Interviewer: The binder covers a largely helical, aromatic-rich surface of a putative alpha-ribazole-5'-phosphate phosphatase, CobC, from Methylococcales.

The target sequence, possibly a single domain, is: MSRVIIDLLRHGEVDGGLCLGRGCDVPLNARGWSQMRAMLPEHPPWTGIATSPLRRCAEFAGELAGRLGVELRVDERLGELGFGEWEGRPWSELYERHGGQLSDFQRRPDRSPAPDGEHYPDFETRVAAAWEELLGLPGGRHWLVVAHAGTIRAILRRVLEFPVTRLFGIDVPPACLSRIVRDGADAPRLVFHGGRP

The starting minibinder, 83 residues long, is: MRLSAREMVELLRAVDNGDPAYEDSADEPLSIEDLREIAREVNADPEITEEQKRRAVAMIDFLIDLAEQNGSDRVRLGALGAF

Structure prediction before any mutation:
Amino acid sequence: MSRVIIDLLRHGEVDGGLCLGRGCDVPLNARGWSQMRAMLPEHPPWTGIATSPLRRCAEFAGELAGRLGVELRVDERLGELGFGEWEGRPWSELYERHGGQLSDFQRRPDRSPAPDGEHYPDFETRVAAAWEELLGLPGGRHWLVVAHAGTIRAILRRVLEFPVTRLFGIDVPPACLSRIVRDGADAPRLVFHGGRP
Amino acid sequence: MRLSAREMVELLRAVDNGDPAYEDSADEPLSIEDLREIAREVNADPEITEEQKRRAVAMIDFLIDLAEQNGSDRVRLGALGAF
Repeated sequence: MSRVIIDLLRHGEVDGGLCLGRGCDVPLNARGWSQMRAMLPEHPPWTGIATSPLRRCAEFAGELAGRLGVELRVDERLGELGFGEWEGRPWSELYERHGGQLSDFQRRPDRSPAPDGEHYPDFETRVAAAWEELLGLPGGRHWLVVAHAGTIRAILRRVLEFPVTRLFGIDVPPACLSRIVRDGADAPRLVFHGGRP
Repeated sequence: MRLSAREMVELLRAVDNGDPAYEDSADEPLSIEDLREIAREVNADPEITEEQKRRAVAMIDFLIDLAEQNGSDRVRLGALGAF
């Protein structure tokens, strides 16, 4: 009979207009830091932080965990989808050369991986494992998960059980914050998406 | 009310560059017909470079394809880079 509250925070802005998946480790830019810091309430409620290992998540998560004096878990399973050969290329190049593959991916990510990329069902499996581990921790905790748009969408799909063809019907802008609550053994509930803590 | 070809090229460039200057509060859906008209205007504008034309048209074509796959006659610019 324990409540677990898990907030999901997408990393802030990075430089570039590049396709950035698991294989690109770019840092937040100055505006990205500002966006994420602006999401901090006067009295942050988080009793622990889990983060993707990628710099655009982990650097903010590490700074915040140090400031709050709370546990930090760096979890490789929370990294963004691997985009393989698309990693680090400008989006305009990808649209020009691979537009049909990109629209196939957006419609059916489960069937249309980037070349040499991570298969979406494998991605969902690793994200789900990290998510279920957090949900299984002792109650009375309020976790912050600092992660990526793809990771957050995968968690929301697990919680709300919508079809994969609707995955990109959820916008996850930079520094987007979501809250999920689970009471006891009940199904988790999405409390808000794109809100304030 | 309609975006010009030049404004569309600038918006698509900003999206492609990850430029935060464009506020998403005005990201209203565009019709497929408007997107086709903008693509024709982009291709016809002598002040738009050939590289800009190819890139803008490719992004417009992706948006049209996405709308059609979803059974819609409209799509938002925010669908670019939403991955």

How do they meet?

Designer: The binder's fourth helix lies along the target's stretch from S92 to R107, and its tail reaches the target's F83, W91, F105 and F168. Every structure and outcome here is computed, not measured, with effects judged by comparing predicted interfaces.

Interviewer: The first trial swaps two binder residues, E23->Q and L80->E. What happens?

Designer: It ranks worse, so the starting design stays. E23 only grazes the target's R31, while L80 rests against the target's Y95. Putting a charge beside that ring may be costly, but the variant has no reliable pose, and neither swap can be singled out.

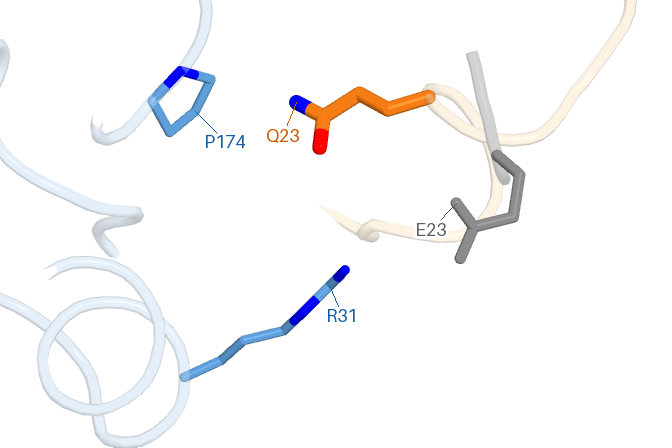
E23->Q near the target's R31 and P174, with the variant overlaid on the earlier pose, the old side chain gray, the new one orange and target residues blue. These views use one predicted model apiece and draw its polar contacts as dashes; the text counts only contacts that most of the models share.

Interviewer: What about G81->T, in the binder's fifth helix?

Designer: Computed binding goes up, making this the best design so far. Glycine offers only a backbone hydrogen bond to the target's Y95, whereas threonine has a side chain to lay against W91. The binder's L80 takes over the bond to Y95, and its A79 gains a backbone bond to the target's Q106. The added packing plausibly helps seat the tail.

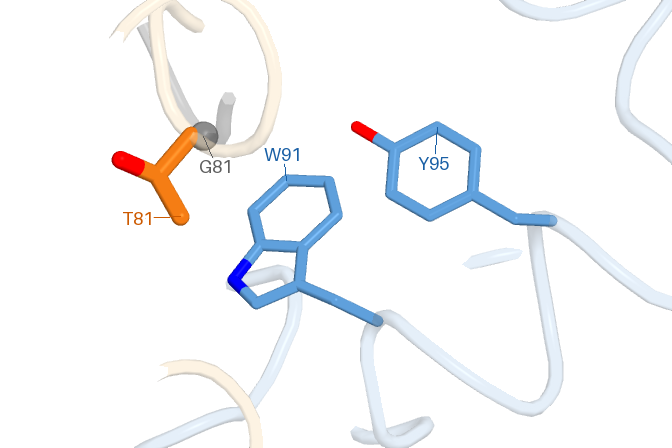
G81->T with the target's W91 and Y95.

Interviewer: And M59->L, in the fourth helix?

Designer: That ranks far worse and is dropped. Methionine lies against the target's W91, S92 and Y95, and with leucine the prediction finds no dependable pose. Both are hydrophobic, so I suspect shape: a flexible, unbranched chain may fit where a branched one cannot.

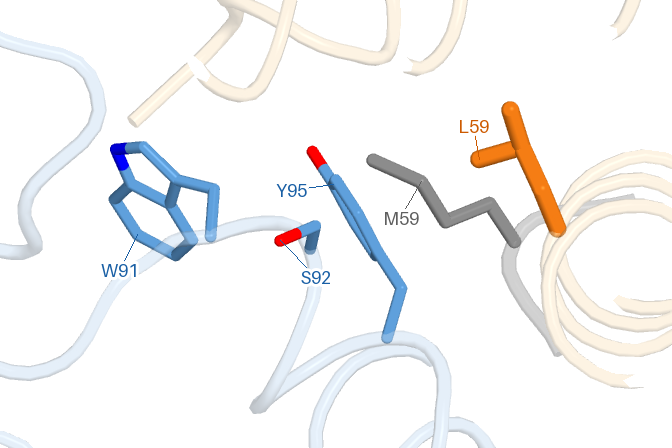
M59->L with the target's W91, S92 and Y95.

Interviewer: How do A26->R and Q69->K fare together?

Designer: The pair ranks better, and both carry forward. Q69 hydrogen-bonds to the target's S103 and D104. Lysine keeps the S103 bond, adds one to the G100 backbone and forms a salt bridge with D104, giving up contact with R107. R26 merely brushes the target's D171. The lysine looks the likelier contributor, though it isn't tested alone.

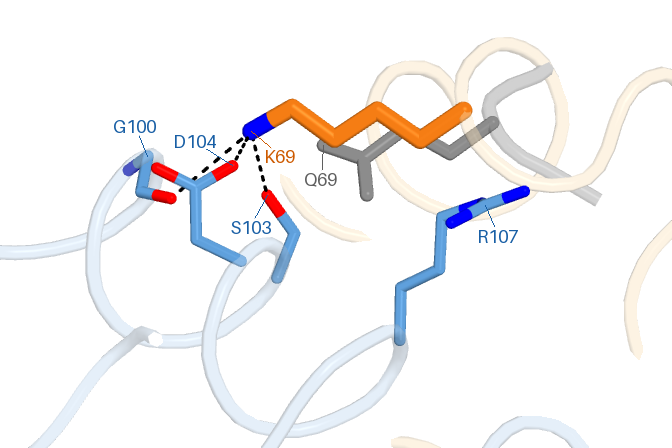
Q69->K with the target's G100, S103, D104 and R107.

Interviewer: Next come D16->P, F62->L and D65->E.

Designer: Computed binding drops sharply, and the swaps are discarded. The binder's D16 hydrogen-bonds to the target's S92 and the backbone of W91 and S92, F62 sits against Y95, L102 and S103, and D65 bonds to S103. Proline cannot supply aspartate's bonds, leucine is smaller than phenylalanine, and glutamate changes the reach. Without a trustworthy pose, any could be responsible.

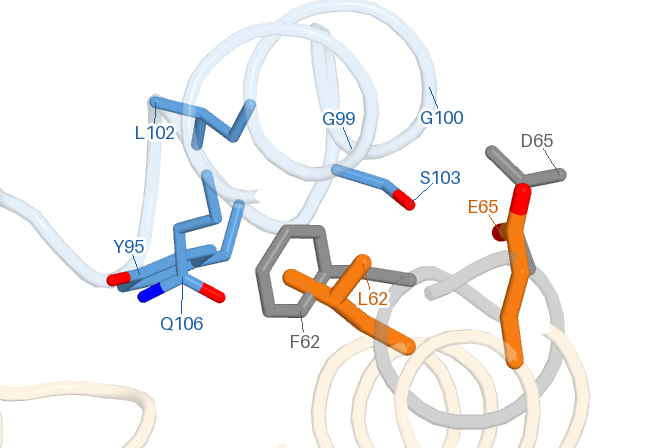
F62->L and D65->E with the target's Y95, G99, G100, L102, S103 and Q106.

Interviewer: What do R55->K and F83->I do?

Designer: They rank better and become part of the best design so far. Position 55 touches the target's S92 either way. At the binder's tip, isoleucine keeps phenylalanine's contacts with the target's F83, W86, W91, F105 and F168, trading L102 for Q106 in this prediction. The pocket evidently accepts a hydrophobic side chain without a ring, although the gain belongs to the pair.

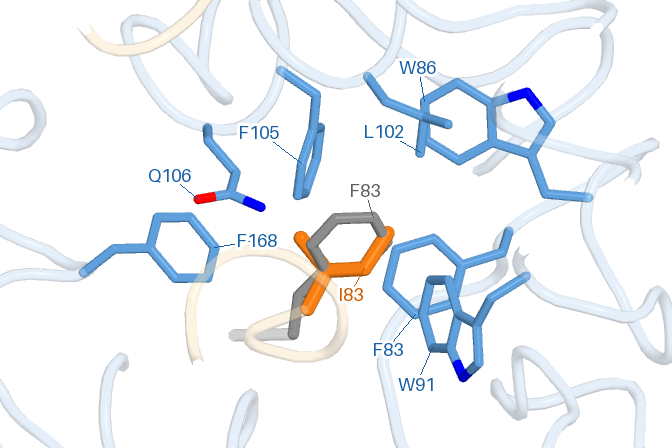
The binder's F83->I among the target's F83, W86, W91, L102, F105, Q106 and F168.

Interviewer: And Y22->L, N70->G and A79->S?

Designer: Computed binding rises, so all are kept. Their own contacts hardly change: position 22 has no lasting partner, 70 skims the target's R107, and 79 retains its backbone bond to Q106. Elsewhere, the binder's L12 meets S92 and its L66 gains packing and a backbone bond with R107, while M59 leaves W91 and S92. A small resettling of the binder may explain the gain.

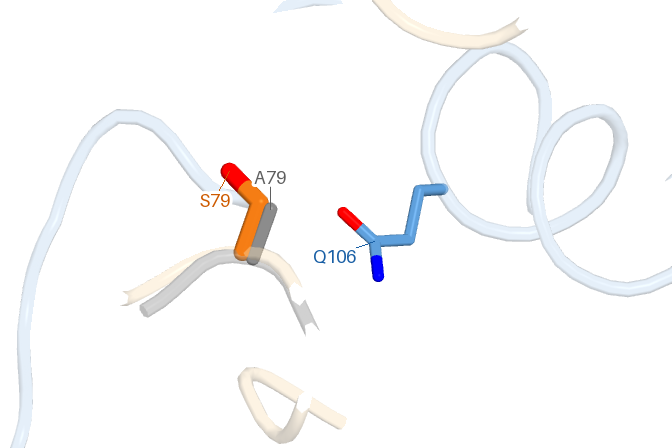
A79->S with the target's Q106.

Interviewer: The next trial has D27->Q, F62->H and T81->V.

Designer: It ranks worse and is set aside. Q27 removes a negative charge near the target's D171, H62 keeps its packing and adds hydrogen bonds to Q106 and the G99 backbone, and V81 still touches W91. But the binder's L66 loses the target's R107, and A82 exchanges its backbone bond to R153 for one to Q106. New hydrogen bonds need not bring a net gain, perhaps because burying polar atoms has a cost.

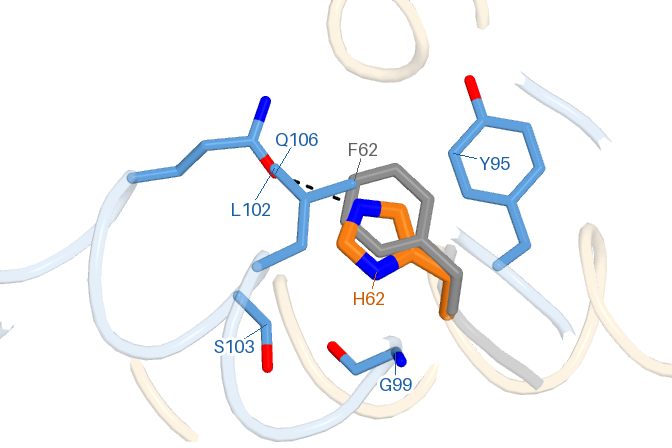
F62->H with the target's Y95, G99, L102, S103 and Q106.

Interviewer: What about E10->R alone, in the first helix?

Designer: Computed binding goes down, so E10 stays. Neither side chain consistently touches the target, yet the binder's L12 loses the target's S92, and I83 loses L102, which it touches in the best design so far. The charge reversal may act indirectly, but the contacts don't show how.

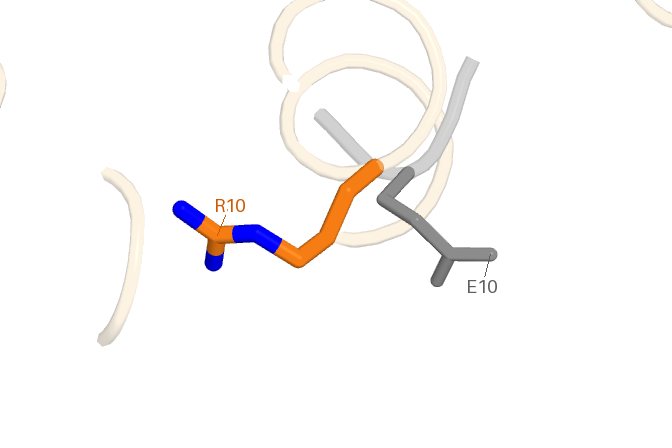
E10->R, with no target residue close enough to draw.

Interviewer: And S4->A, S25->V and E33->A?

Designer: The ranking is about the same, and they aren't adopted. None of these positions holds a contact with the target before or after, which fits the lack of effect.

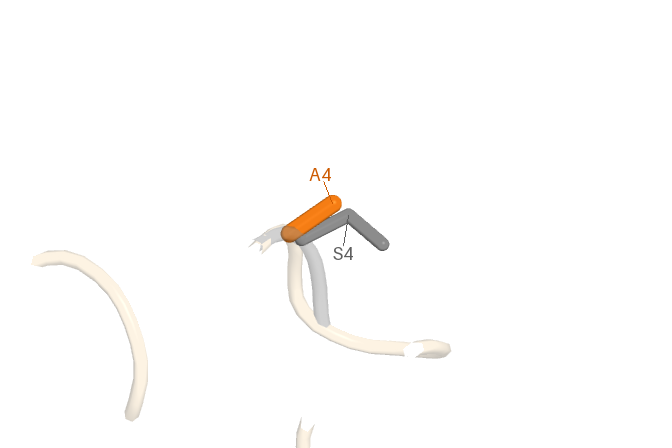
S4->A, with no target residue within drawing range.

Interviewer: How about G18->N, A58->G and K69->E?

Designer: This variant ranks worse and isn't kept. N18 gains contact with the target's E13 and G16 and bonds to the V14 backbone. However, G58 lacks the methyl group that rests on the target's Y95 and E96, and E69 turns the salt bridge with D104 into a meeting of like charges. The binder's D65 also loses its bond to S103. Lost packing and repulsion are both plausible causes.

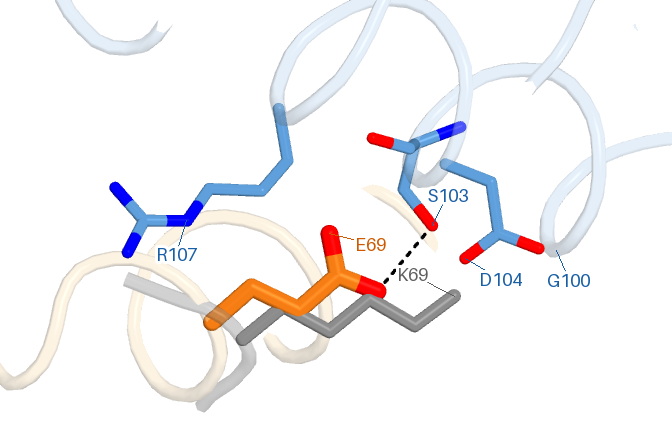
K69->E with the target's G100, S103, D104 and R107.

Interviewer: Then there are P29->T, R40->A and A56->V.

Designer: Computed binding goes up, giving a new best design so far. None has a stable contact with the target in either form, so the contacts don't explain it. An effect on the binder's own fold is possible.

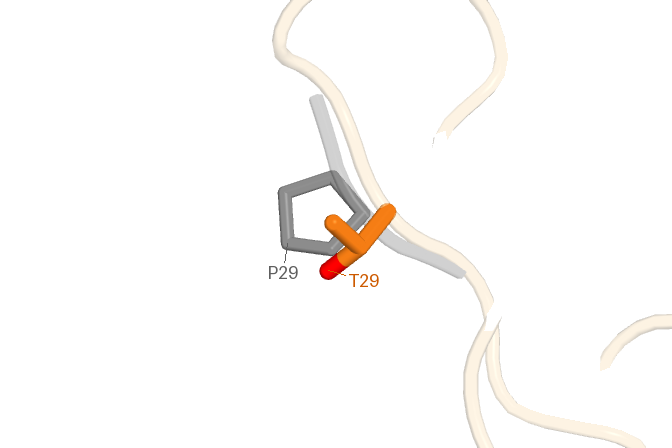
P29->T, with no target residue near enough to show.

Interviewer: What does L80->H do?

Designer: It ranks far worse, so leucine stays. Histidine still touches the target's Y95 and hydrogen-bonds to it, but the bond from the binder's backbone is gone. The binder's V15 also loses Y95, while L12 gains it. I infer that a flat, polar ring fits less well than leucine around this tyrosine.

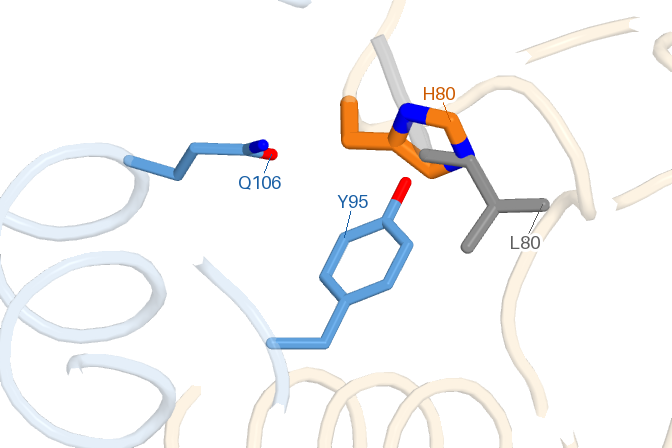
L80->H with the target's Y95 and Q106.

Interviewer: And G18->Y, L80->V and I83->T?

Designer: Computed binding falls steeply, and none is retained. Y18 reaches the target's E13, but the shorter V80 no longer packs against Y95, keeping only its backbone bond. The smaller, polar T83 loses the target's W86, L102, Q106 and F168. The binder's D16 also loses its bond to W91, and A82 its bond to R153. Thinner hydrophobic packing probably matters, though the swaps aren't separated.

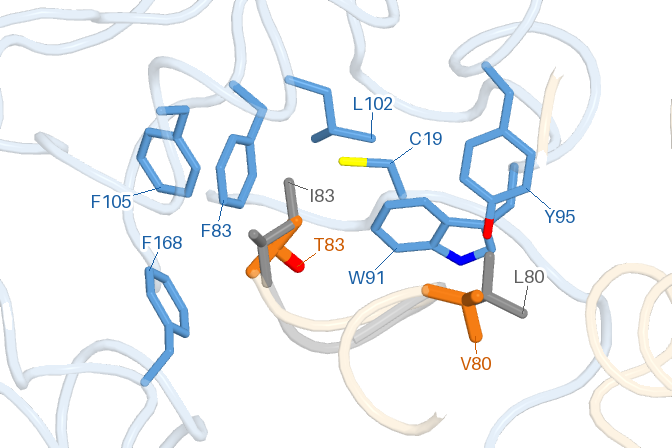
I83->T and L80->V with the target's C19, F83, W91, Y95, L102, F105 and F168.

Interviewer: What happens with D16->A, F62->L and R76->H?

Designer: They rank far worse and are left out. Alanine cannot make D16's bonds to the target's W91 and S92, leucine lacks F62's broad face against Y95, G99, L102 and S103, and histidine is a poor substitute in R76's salt bridge with D171. No credible pose emerges. Both variants altering D16 and F62 together fare badly, which leaves their separate roles unresolved.

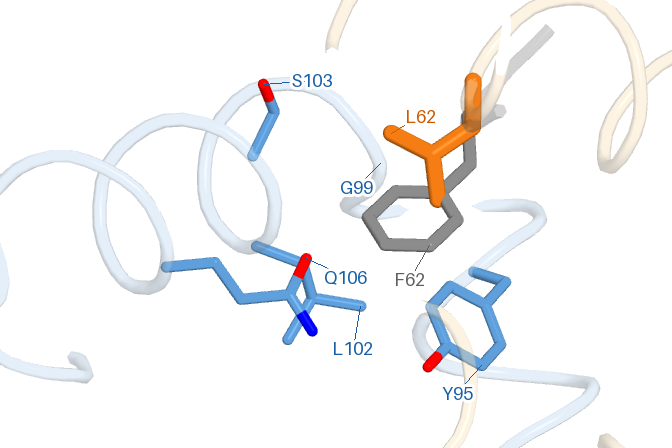
F62->L with the target's Y95, G99, L102, S103 and Q106.

Interviewer: Which design is best overall?

Designer: The one carrying Y22->L, A26->R, P29->T, R40->A, R55->K, A56->V, Q69->K, N70->G, A79->S, G81->T and F83->I. It ranks far better than the start, with a confidently predicted interface.

Its sequence is: MRLSAREMVELLRAVDNGDPALEDSRDETLSIEDLREIAAEVNADPEITEEQKRKVVAMIDFLIDLAEKGGSDRVRLGSLTAI

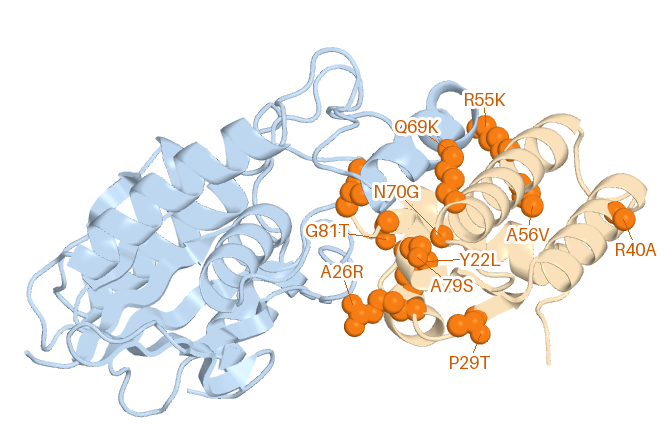
The final complex, with the target pale blue, the binder pale orange and side chains that differ from the start as orange spheres.

Interviewer: So what does this target want from a binder?

Designer: The predictions favor close hydrophobic packing around the target's W91 and Y95. Single swaps support methionine at binder position 59, leucine at 80 and threonine over glycine at 81. With less certainty, they favor alanine at 58, phenylalanine at 62 and a sizeable hydrophobic residue such as isoleucine at 83, filling the aromatic pocket.

Around that core, the favored design has matching polar partners: the binder's D16 for the target's W91 backbone and S92, D65 for S103, and the positive R54, K69 and R76 for E96, D104 and D171 respectively. The predictions argue against leucine at 59, polar or smaller residues at 80 and 83, a negative charge facing D104, and replacing D16 and F62 together. Even positions without target contacts, such as E10, should not be assumed free to change.